# Mutating a nanobody against a DUF493 domain-containing protein

The target's chain ended in a leucine, a residue that offered a binder both a greasy side chain and exposed backbone oxygens. Around it lay strands, a helix and a loop near the N-terminus, which together formed the site for a nanobody (VHH). The target was a DUF493 domain-containing protein from Desulfobulbales, possibly just one domain of the full protein.

Target sequence: MNLQDHRPHIVYPCIWSYKVIGEEADLLRQAILQACAPHPVKITVGRSSRGGRYHSLEATIEIGDEQTRLTIFERLKNHPAVKILL

Starting nanobody: QVQLVESGGGSVQAGGSLRLSCAASGYTDDDYNMAWFRQAPGKGDERVAVIDISFGFTNYADSVKGRFTISQDNAKNTVYLQMNSLKPEDTALYYCASWPFGGASLYDYNWGQGTQVTVSS

Structure prediction before any mutation:
């Protein structure tokens, strides 16, 4: 009988990707660097929205534990330049 | 109350394709995200693909980039996972999740029951 919540168990360390979307690409890059520090992060440019109003950047980083993954998520979520965080 | 119902799983030979569906009910607007996760036997869980329903931005795990595509039908509150060039390593229970913008913990997600995908050599 396994009626537990079917919640994922992510195995660490792992390579995790955050995608941030907003109107100011330079500020999005700064948000990624601030959120991930002092961990190294690879930043790549994604597609923009139709009309070019929104920019997307992908932050790829090795994450050692769940607390770190969630801390980076919260820092990105709370940054004023980040409109959408995936 | 949000509910998620997956469908489309099955067995296929390597190189084949499948399309999974995840229908969401209980949302009144499009300010949410949906994702596909998978859990292979004896391995941890992996977030395979995610989509922001409002603007359609997507993100993928490196293991599936170029082979899998997440897409949406907003009229039906449904997302799809088109899985092409399937490999035996893609064998897993695939399940969907949804959450409103701002959710940080996996405990805040809504989870589906899952649909099995089996890829044979």
């Amino acid at each position: 009988m396994n009626l537990q919540d079917h919640r994922p168990h992510i195995v660490y360390p792992c390579i995790w990707s955050y995608k941030v979307i907003g109107e100011e690409a330079d500020l999005l890059r700064q948000a990624i660097l601030q959120a991930c520090a002092p961990h190294p992060v690879k930043i790549t440019v994604g597609r923009s929205s139709r009309g070019g109003r929104y920019h997307s950047l992908e932050a790829t980083i090795e994450i050692g534990d769940e607390q770190t993954r969630l801390t980076i998520f919260e820092r990105l979520k709370n940054h004023p330049a980040v409109k959408i965080l995936l | 109350q949000v509910q998620l119902v997956e469908s489309g799983g099955g067995s296929v030979q390597a190189g084949g394709s499948l399309r999974l569906s995840c229908a969401a009910s209980g949302y009144t607007d499009d300010d949410y995200n949906m994702a596909w996760f998978r859990q292979a036997p004896g391995k941890g869980d992996e977030r395979v693909a995610v989509i922001d329903i409002s603007f359609g931005f997507t993100n993928y795990a490196d293991s599936v980039k170029g082979r899998f595509t997440i897409s949406q039908d907003n009229a039906k509150n449904t997302v799809y996972l088109q899985m092409n060039s399937l490999k035996p390593e893609d064998t897993a229970l695939y399940y969907c999740a949804s959450w409103p913008f701002g959710g940080a913990s996996l405990y805040d997600y809504n989870w589906g029951q899952g649909t099995q995908v089996t890829v044979s050599s």

Every complex described here was a computed model, and every outcome a prediction drawn from such models rather than a measurement. Numbering is sequential along each chain, not by an antibody scheme, and residues belong to the binder unless labelled as the target's.

In the starting model, CDR2 lay against target S17, K19, I21, I84 and L86, while CDR3 reached target F73, K77 and K83. Framework residues met the loop around target P8. Each mutant was made from, and compared with, the best design so far, called the incumbent.

## Mutant 1: F101Y

The CDR3 mutation F101Y was predicted to be helpful. Phenylalanine had rested against target K83 and I84. Tyrosine kept the contact with target I84 and added hydrogen bonds to the backbone of target K83 and L85. The benefit probably came from placing a hydroxyl beside available backbone groups without giving up the ring. This mutant became the incumbent.

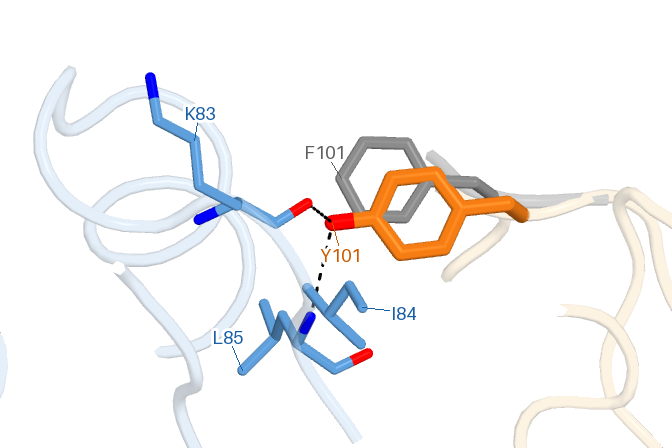
F101Y beside target K83, I84 and L85, with the old side chain in gray, the new one in orange and target residues in blue. Here and below, any dashes link polar atoms that lie close in one sampled model; the text follows the consensus of the predictions, so the two can differ.

## Mutant 2: V50F, F55D, N59W, A104Y

Predicted affinity decreased sharply with V50F, F55D, N59W and A104Y. In the incumbent, V50 touched target L86, F55 touched target R50 and I84, and A104 touched target F73, while N59 hydrogen-bonded to target S17. The mutant could not be placed reliably, so its contacts were unknown. Large rings may have crowded positions suited to smaller residues.

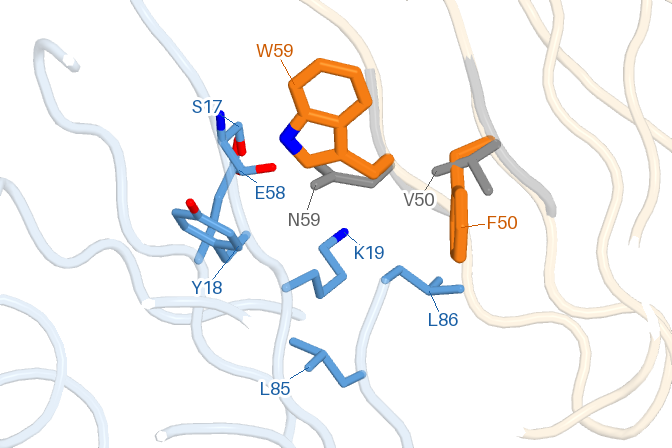
N59W and V50F, overlaid on the earlier pose, near target S17, K19 and L86.

## Mutant 3: F57L

F57L, in CDR2, was predicted to be harmful. Leucine still met target I21 and I84 but no longer reached target S49. In the neighbouring loop, Y101 lost its hydrogen bonds and its contact with target I84. The broad ring at position 57 may therefore have helped seat both loops, a job the smaller leucine did less well.

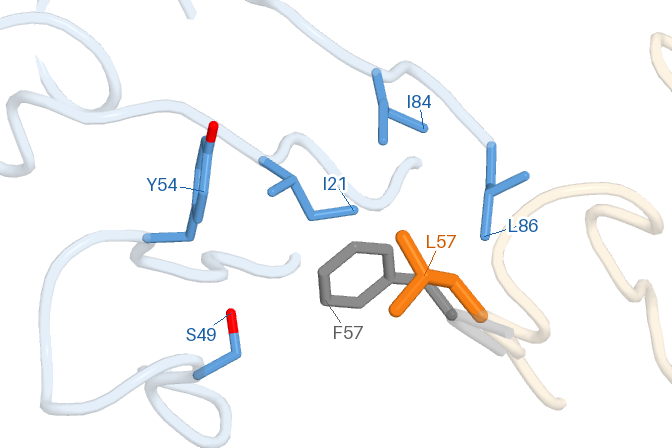
F57L with target I21, S49 and I84.

## Mutant 4: F55L, Y101F, A104G, D108N

Together, F55L, Y101F, A104G and D108N were predicted to be harmless, though no better, and the incumbent stayed. L55 kept target I84 and exchanged target R50 for target Y54. F101 gave up the tyrosine's hydrogen bonds, G104 only grazed target F73, and position 108 had no steady contact in either form. Nearby, F57 traded target I84 for target S56. The contacts did not explain why undoing F101Y carried no net cost here.

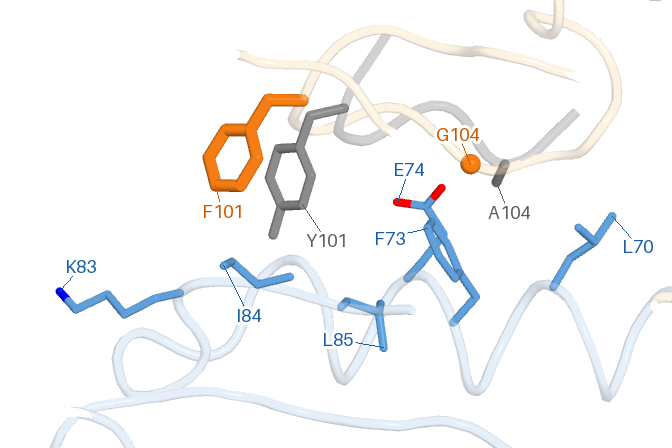
Y101F and A104G with target F73, K83, I84 and L85.

## Mutant 5: N33W, F57L, T58W, N59E

Predicted affinity was far lower with N33W, F57L, T58W and N59E, and no dependable complex emerged. N33 had brushed target L86, while T58 and N59 had hydrogen-bonded to target K19 and S17, respectively. Tryptophans may have been too bulky, and E59 may have been repelled by target E58. The set also included F57L, already unfavorable alone.

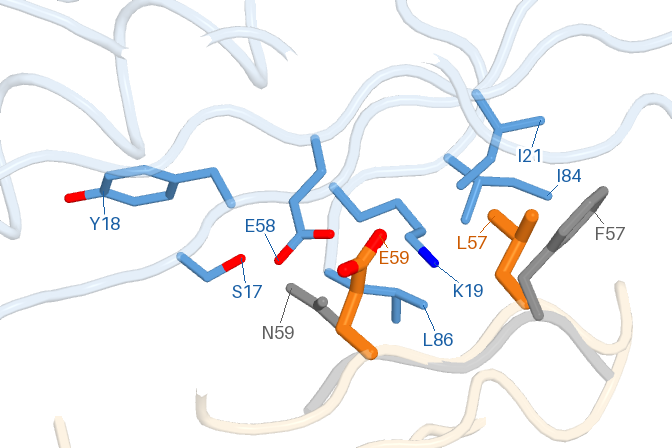
N59E and F57L, overlaid on the earlier pose, near target S17, K19, I21 and E58.

## Mutant 6: F55I

F55I lowered predicted affinity. Isoleucine touched target R50 and I84 just as phenylalanine had, so the contacts offered no explanation. A flat ring can lie against an arginine in a way that a branched side chain cannot, but whether that mattered here was uncertain.

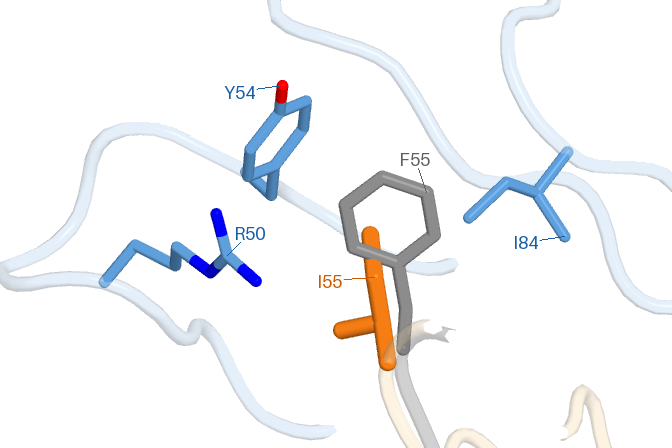
F55I with target R50, Y54 and I84.

## Mutant 7: F57L, N59T, G102P, N110L

The combination of F57L, N59T, G102P and N110L was predicted to be very harmful. Its position on the target was unresolved. G102 had made a backbone hydrogen bond with target K77, and proline, which restricts the backbone and lacks an amide hydrogen, could have distorted that loop. The CDR2 mutations also altered the partners of target I21 and S17, whereas N110 had held no stable contact.

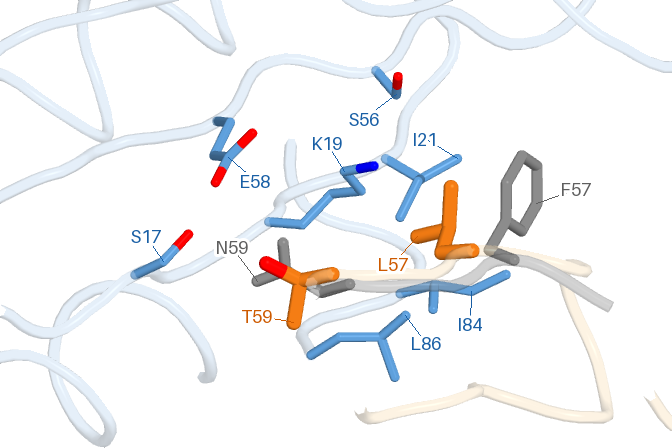
F57L and N59T, overlaid on the earlier pose, near target S17, K19 and I21.

## Mutant 8: T58N, N59D, Y101F, Y107A

T58N, N59D, Y101F and Y107A produced a large decrease in predicted affinity, with no trustworthy pose to inspect. The mutations changed both residues bonded to the strand at target S17 and K19, removed the hydroxyl of Y101, and deleted the ring that had leaned on target R7. Several modest losses may have added up.

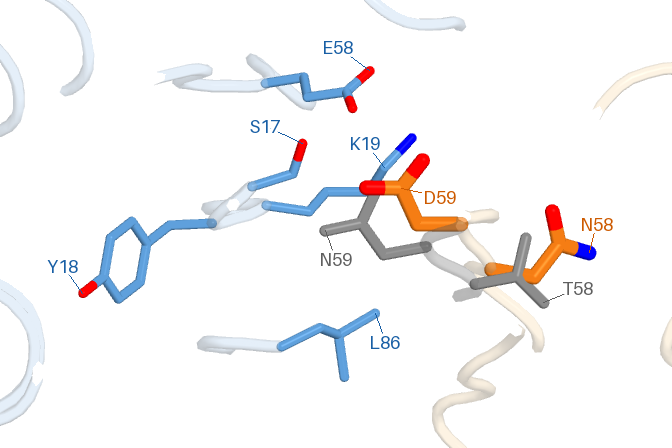
N59D and T58N with target S17, K19 and E58.

## Mutant 9: L106R

L106R left predicted affinity about the same and was not kept. Leucine had sat against target P8, whereas arginine merely skimmed target R7 and L70. Y101 also lost its bond to target L85, and Y107 its contact with target R7. These contacts apparently contributed little in this pose, or their loss was offset in some unseen way.

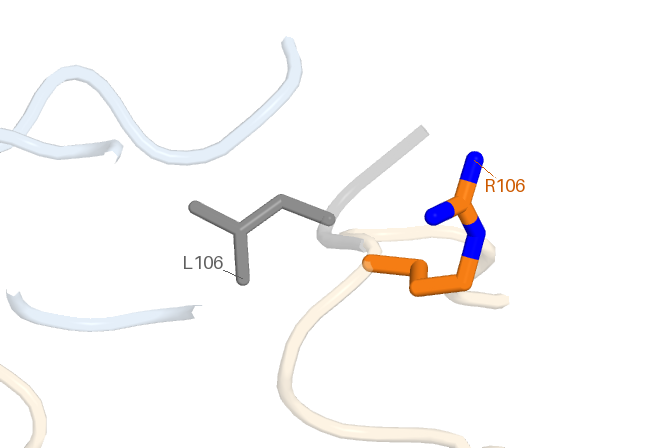
L106R, with the earlier binder overlaid on the new pose.

## Mutant 10: L106Y

L106Y was predicted to be harmless but did not displace the incumbent. Tyrosine preserved the contact with target P8 and added a hydrogen bond to target R69. An extra bond need not pay, since both partners must give up water to form it. Along with the arginine result, this suggested a tolerant position.

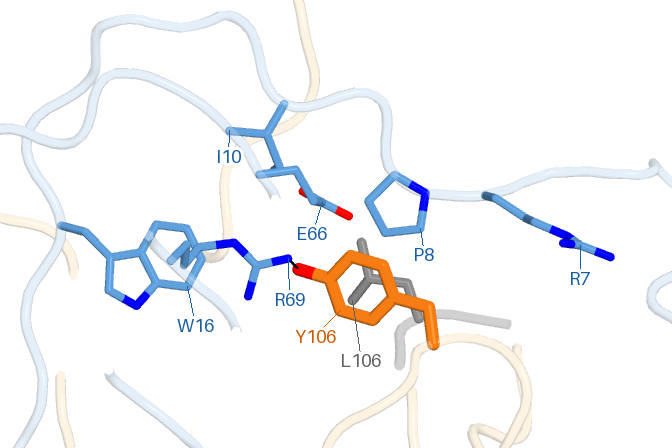
L106Y with target P8, I10 and R69.

## Mutant 11: I51W, F55E, N59E, G103Y

With I51W, F55E, N59E and G103Y, predicted affinity was much lower, and the model settled on no convincing arrangement. I51 and G103 had made only glancing contact with target L86 and F73, respectively, but light contact did not guarantee room for a ring. The glutamates may also have been poor neighbours for hydrophobic target I84 and acidic target E58.

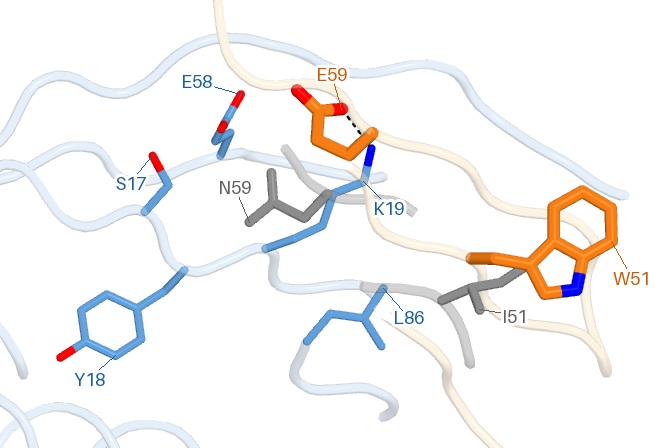
N59E and I51W with target S17, K19, E58 and L86.

## Mutant 12: F57G, T58S, Y101F, Y107F

F57G, T58S, Y101F and Y107F were jointly predicted to be harmful. S58 retained the backbone hydrogen bond with target K19, and F107 still met target R7. Glycine, however, surrendered most of the packing against target I21, S49 and I84, and F101 hardly reached target K83 and I84. Those were the likelier causes, and new contacts from F55 to target I21 and Y54 evidently did not compensate.

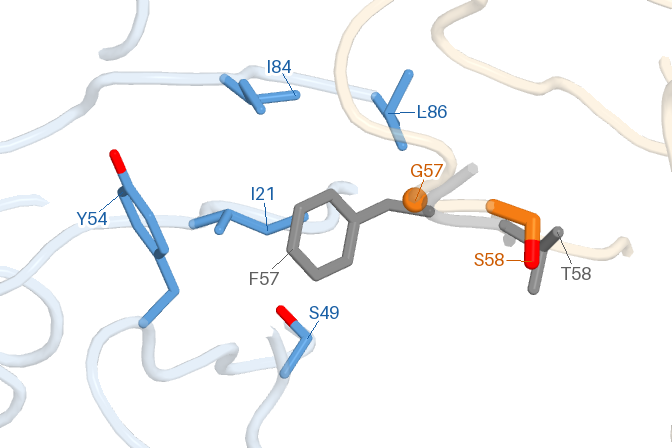
F57G and T58S with target I21, S49 and I84.

## Mutant 13: N59D, G102Y, G103F, L106W

Predicted affinity decreased with N59D, G102Y, G103F and L106W. D59 gained a salt bridge to target K19, but lost the bond to the backbone of target S17 and sat near the like charge of target E58. Unlike asparagine, a charged aspartate cannot donate a hydrogen bond from its side chain.

Y102 engaged target K77 and the stretch from target K83 to L85, while Y101 lost its own hold there, as though one tyrosine had displaced the other. W106 spread over target P8, I10 and R69, and F103 scarcely met target F73. The added contacts seemingly did not repay those they disturbed.

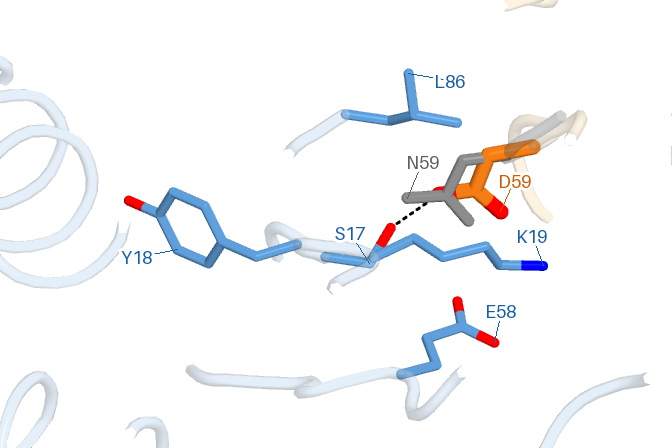
N59D with target S17, K19 and E58.

## Mutant 14: F55L, F57R, A104F, Y107I

F55L, F57R, A104F and Y107I were predicted to be severely harmful as a set, and no reliable pose was found. Arginine would have brought charge to the hydrophobic patch at target I21 and I84, and F104 may have collided with target F73. The rings facing target R50 and R7 were gone too, so no single mutation could be blamed.

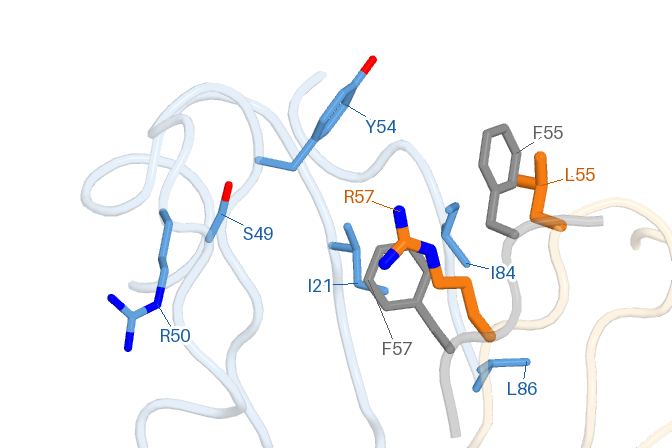
F57R and F55L, overlaid on the earlier pose, near target I21, R50 and I84.

## Mutant 15: D52S, F55S, W99Y, S105P

Predicted affinity increased greatly with D52S, F55S, W99Y and S105P, and this mutant became the incumbent. D52 and F55 had both pressed against target I84, which the serines only brushed. Positions 99 and 105 had lacked steady contacts; now Y99 lightly touched target L86 and P105 rested on target L70.

The nanobody also shifted on the target. N33 hydrogen-bonded to the backbone of target L85 and packed against target L86, while R47 left target W16 to bond with the backbone of target L86. In exchange, F57 lost target I84, and N59 lost its bond to the backbone of target S17. Smaller CDR2 side chains may have let the target's tail settle closer, and proline may have steadied CDR3, but none of these mutations was tested alone.

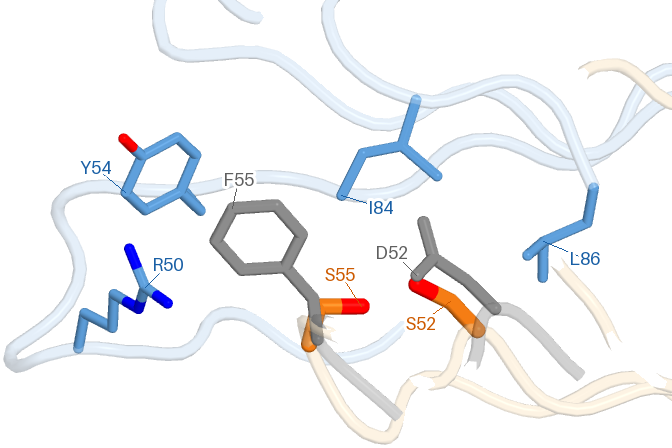
D52S and F55S with target R50, I84 and L86.

## Mutant 16: V50I, S52E, F57I, P100F

V50I, S52E, F57I and P100F made predicted affinity far lower. I50 and E52 had much the same contacts as their predecessors. I57 kept target I21 and reached target L86 but lost target S49 and S56, and F100 lost proline's faint contact with target L85. The pose shifted, breaking the hold of N33 and R47 on the target's tail and bringing D62 near the like-charged target E58. That rearrangement plausibly accounted for much of the decrease.

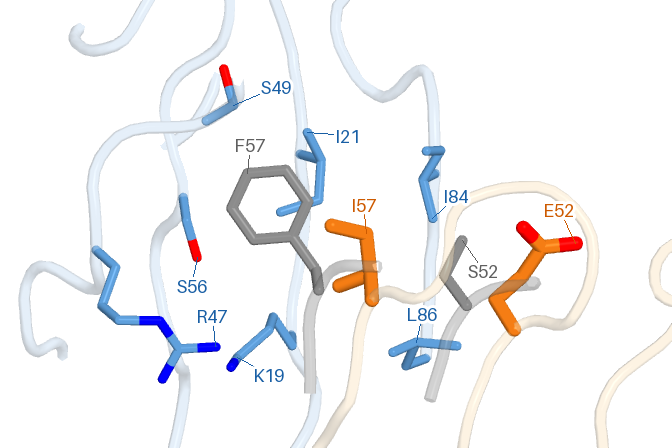
F57I and S52E with target I21, S49, S56 and L86.

## Mutant 17: G102N

G102N alone was predicted to be very harmful. In the incumbent, G102 formed a backbone-to-backbone hydrogen bond with target L85. Asparagine instead made a backbone bond with target K77, and N33 and R47 let go of the tail. R47 returned to target W16 and F57 to target I84, as in the starting model. Glycine's small size or backbone freedom was probably needed for the close approach to target L85.

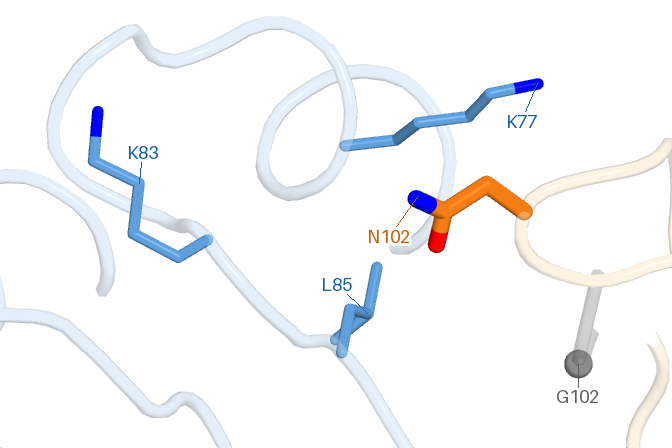
G102N near target K77, K83 and L85, with the earlier binder overlaid on the new pose.

## Mutant 18: Y101T

Predicted affinity was lower with Y101T. The incumbent's tyrosine lay against target F73, K77 and L85, whereas threonine found no lasting partner. Once more the pose moved, and N33 and R47 lost the tail. A large ring seemed to bridge the target's helix and final strand, across a gap too wide for threonine.

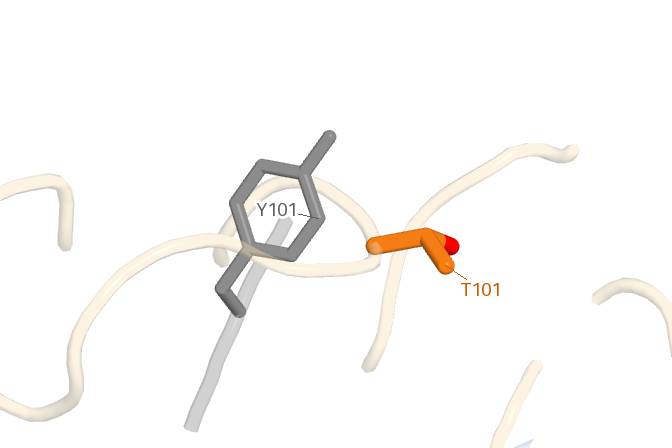
Y101T, with the earlier binder overlaid on the new pose.

## The final design

Mutant 15 was the best design overall, carrying D52S, F55S, W99Y, F101Y and S105P. Its predicted affinity was far higher than that of the starting nanobody, and its interface was modelled with confidence.

Final sequence: QVQLVESGGGSVQAGGSLRLSCAASGYTDDDYNMAWFRQAPGKGDERVAVISISSGFTNYADSVKGRFTISQDNAKNTVYLQMNSLKPEDTALYYCASYPYGGAPLYDYNWGQGTQVTVSS

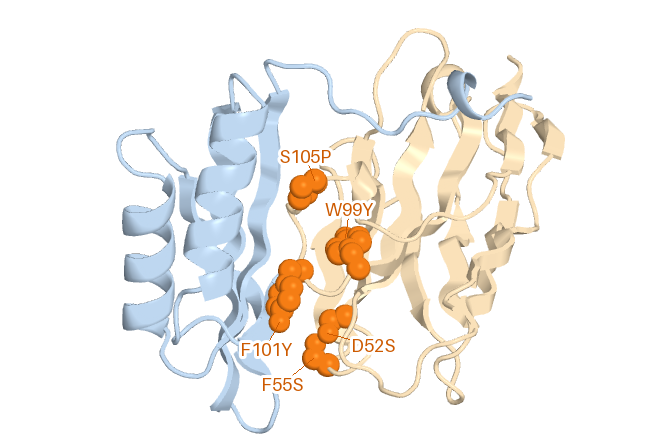
The final complex, with the target in pale blue, the binder in pale orange and side chains that differ from the start as orange spheres.

## What this target wanted from a binder

The predictions favored a close grip on target L85 and L86, with N33, R47 and G102 bonding to their backbone and N33 and V50 against the terminal leucine. Glycine at 102 and an aromatic ring at 101 appeared to sustain that grip. It arose when serines at 52 and 55, tyrosine at 99 and proline at 105 were introduced together.

Along the target's strands, the predictions favored phenylalanine at 57 over target I21, a backbone bond from position 58 to target K19, and a neutral asparagine at 59 between target S17, K19 and E58. Every mutant that replaced N59 fared worse, although each carried other mutations too. The same caution applied to the apparent preference for small residues at 103 and 104, beside target R69 and F73. D45, Y95, L106 and W111 met the target's N-terminal loop, with position 106 tolerant of change in the earlier pose.

The predictions argued against smaller or charged replacements at 57, acids at 59, a short side chain at 101 and added bulk from 102 to 104. They favored keeping the hold on the target's tail over simply adding contacts.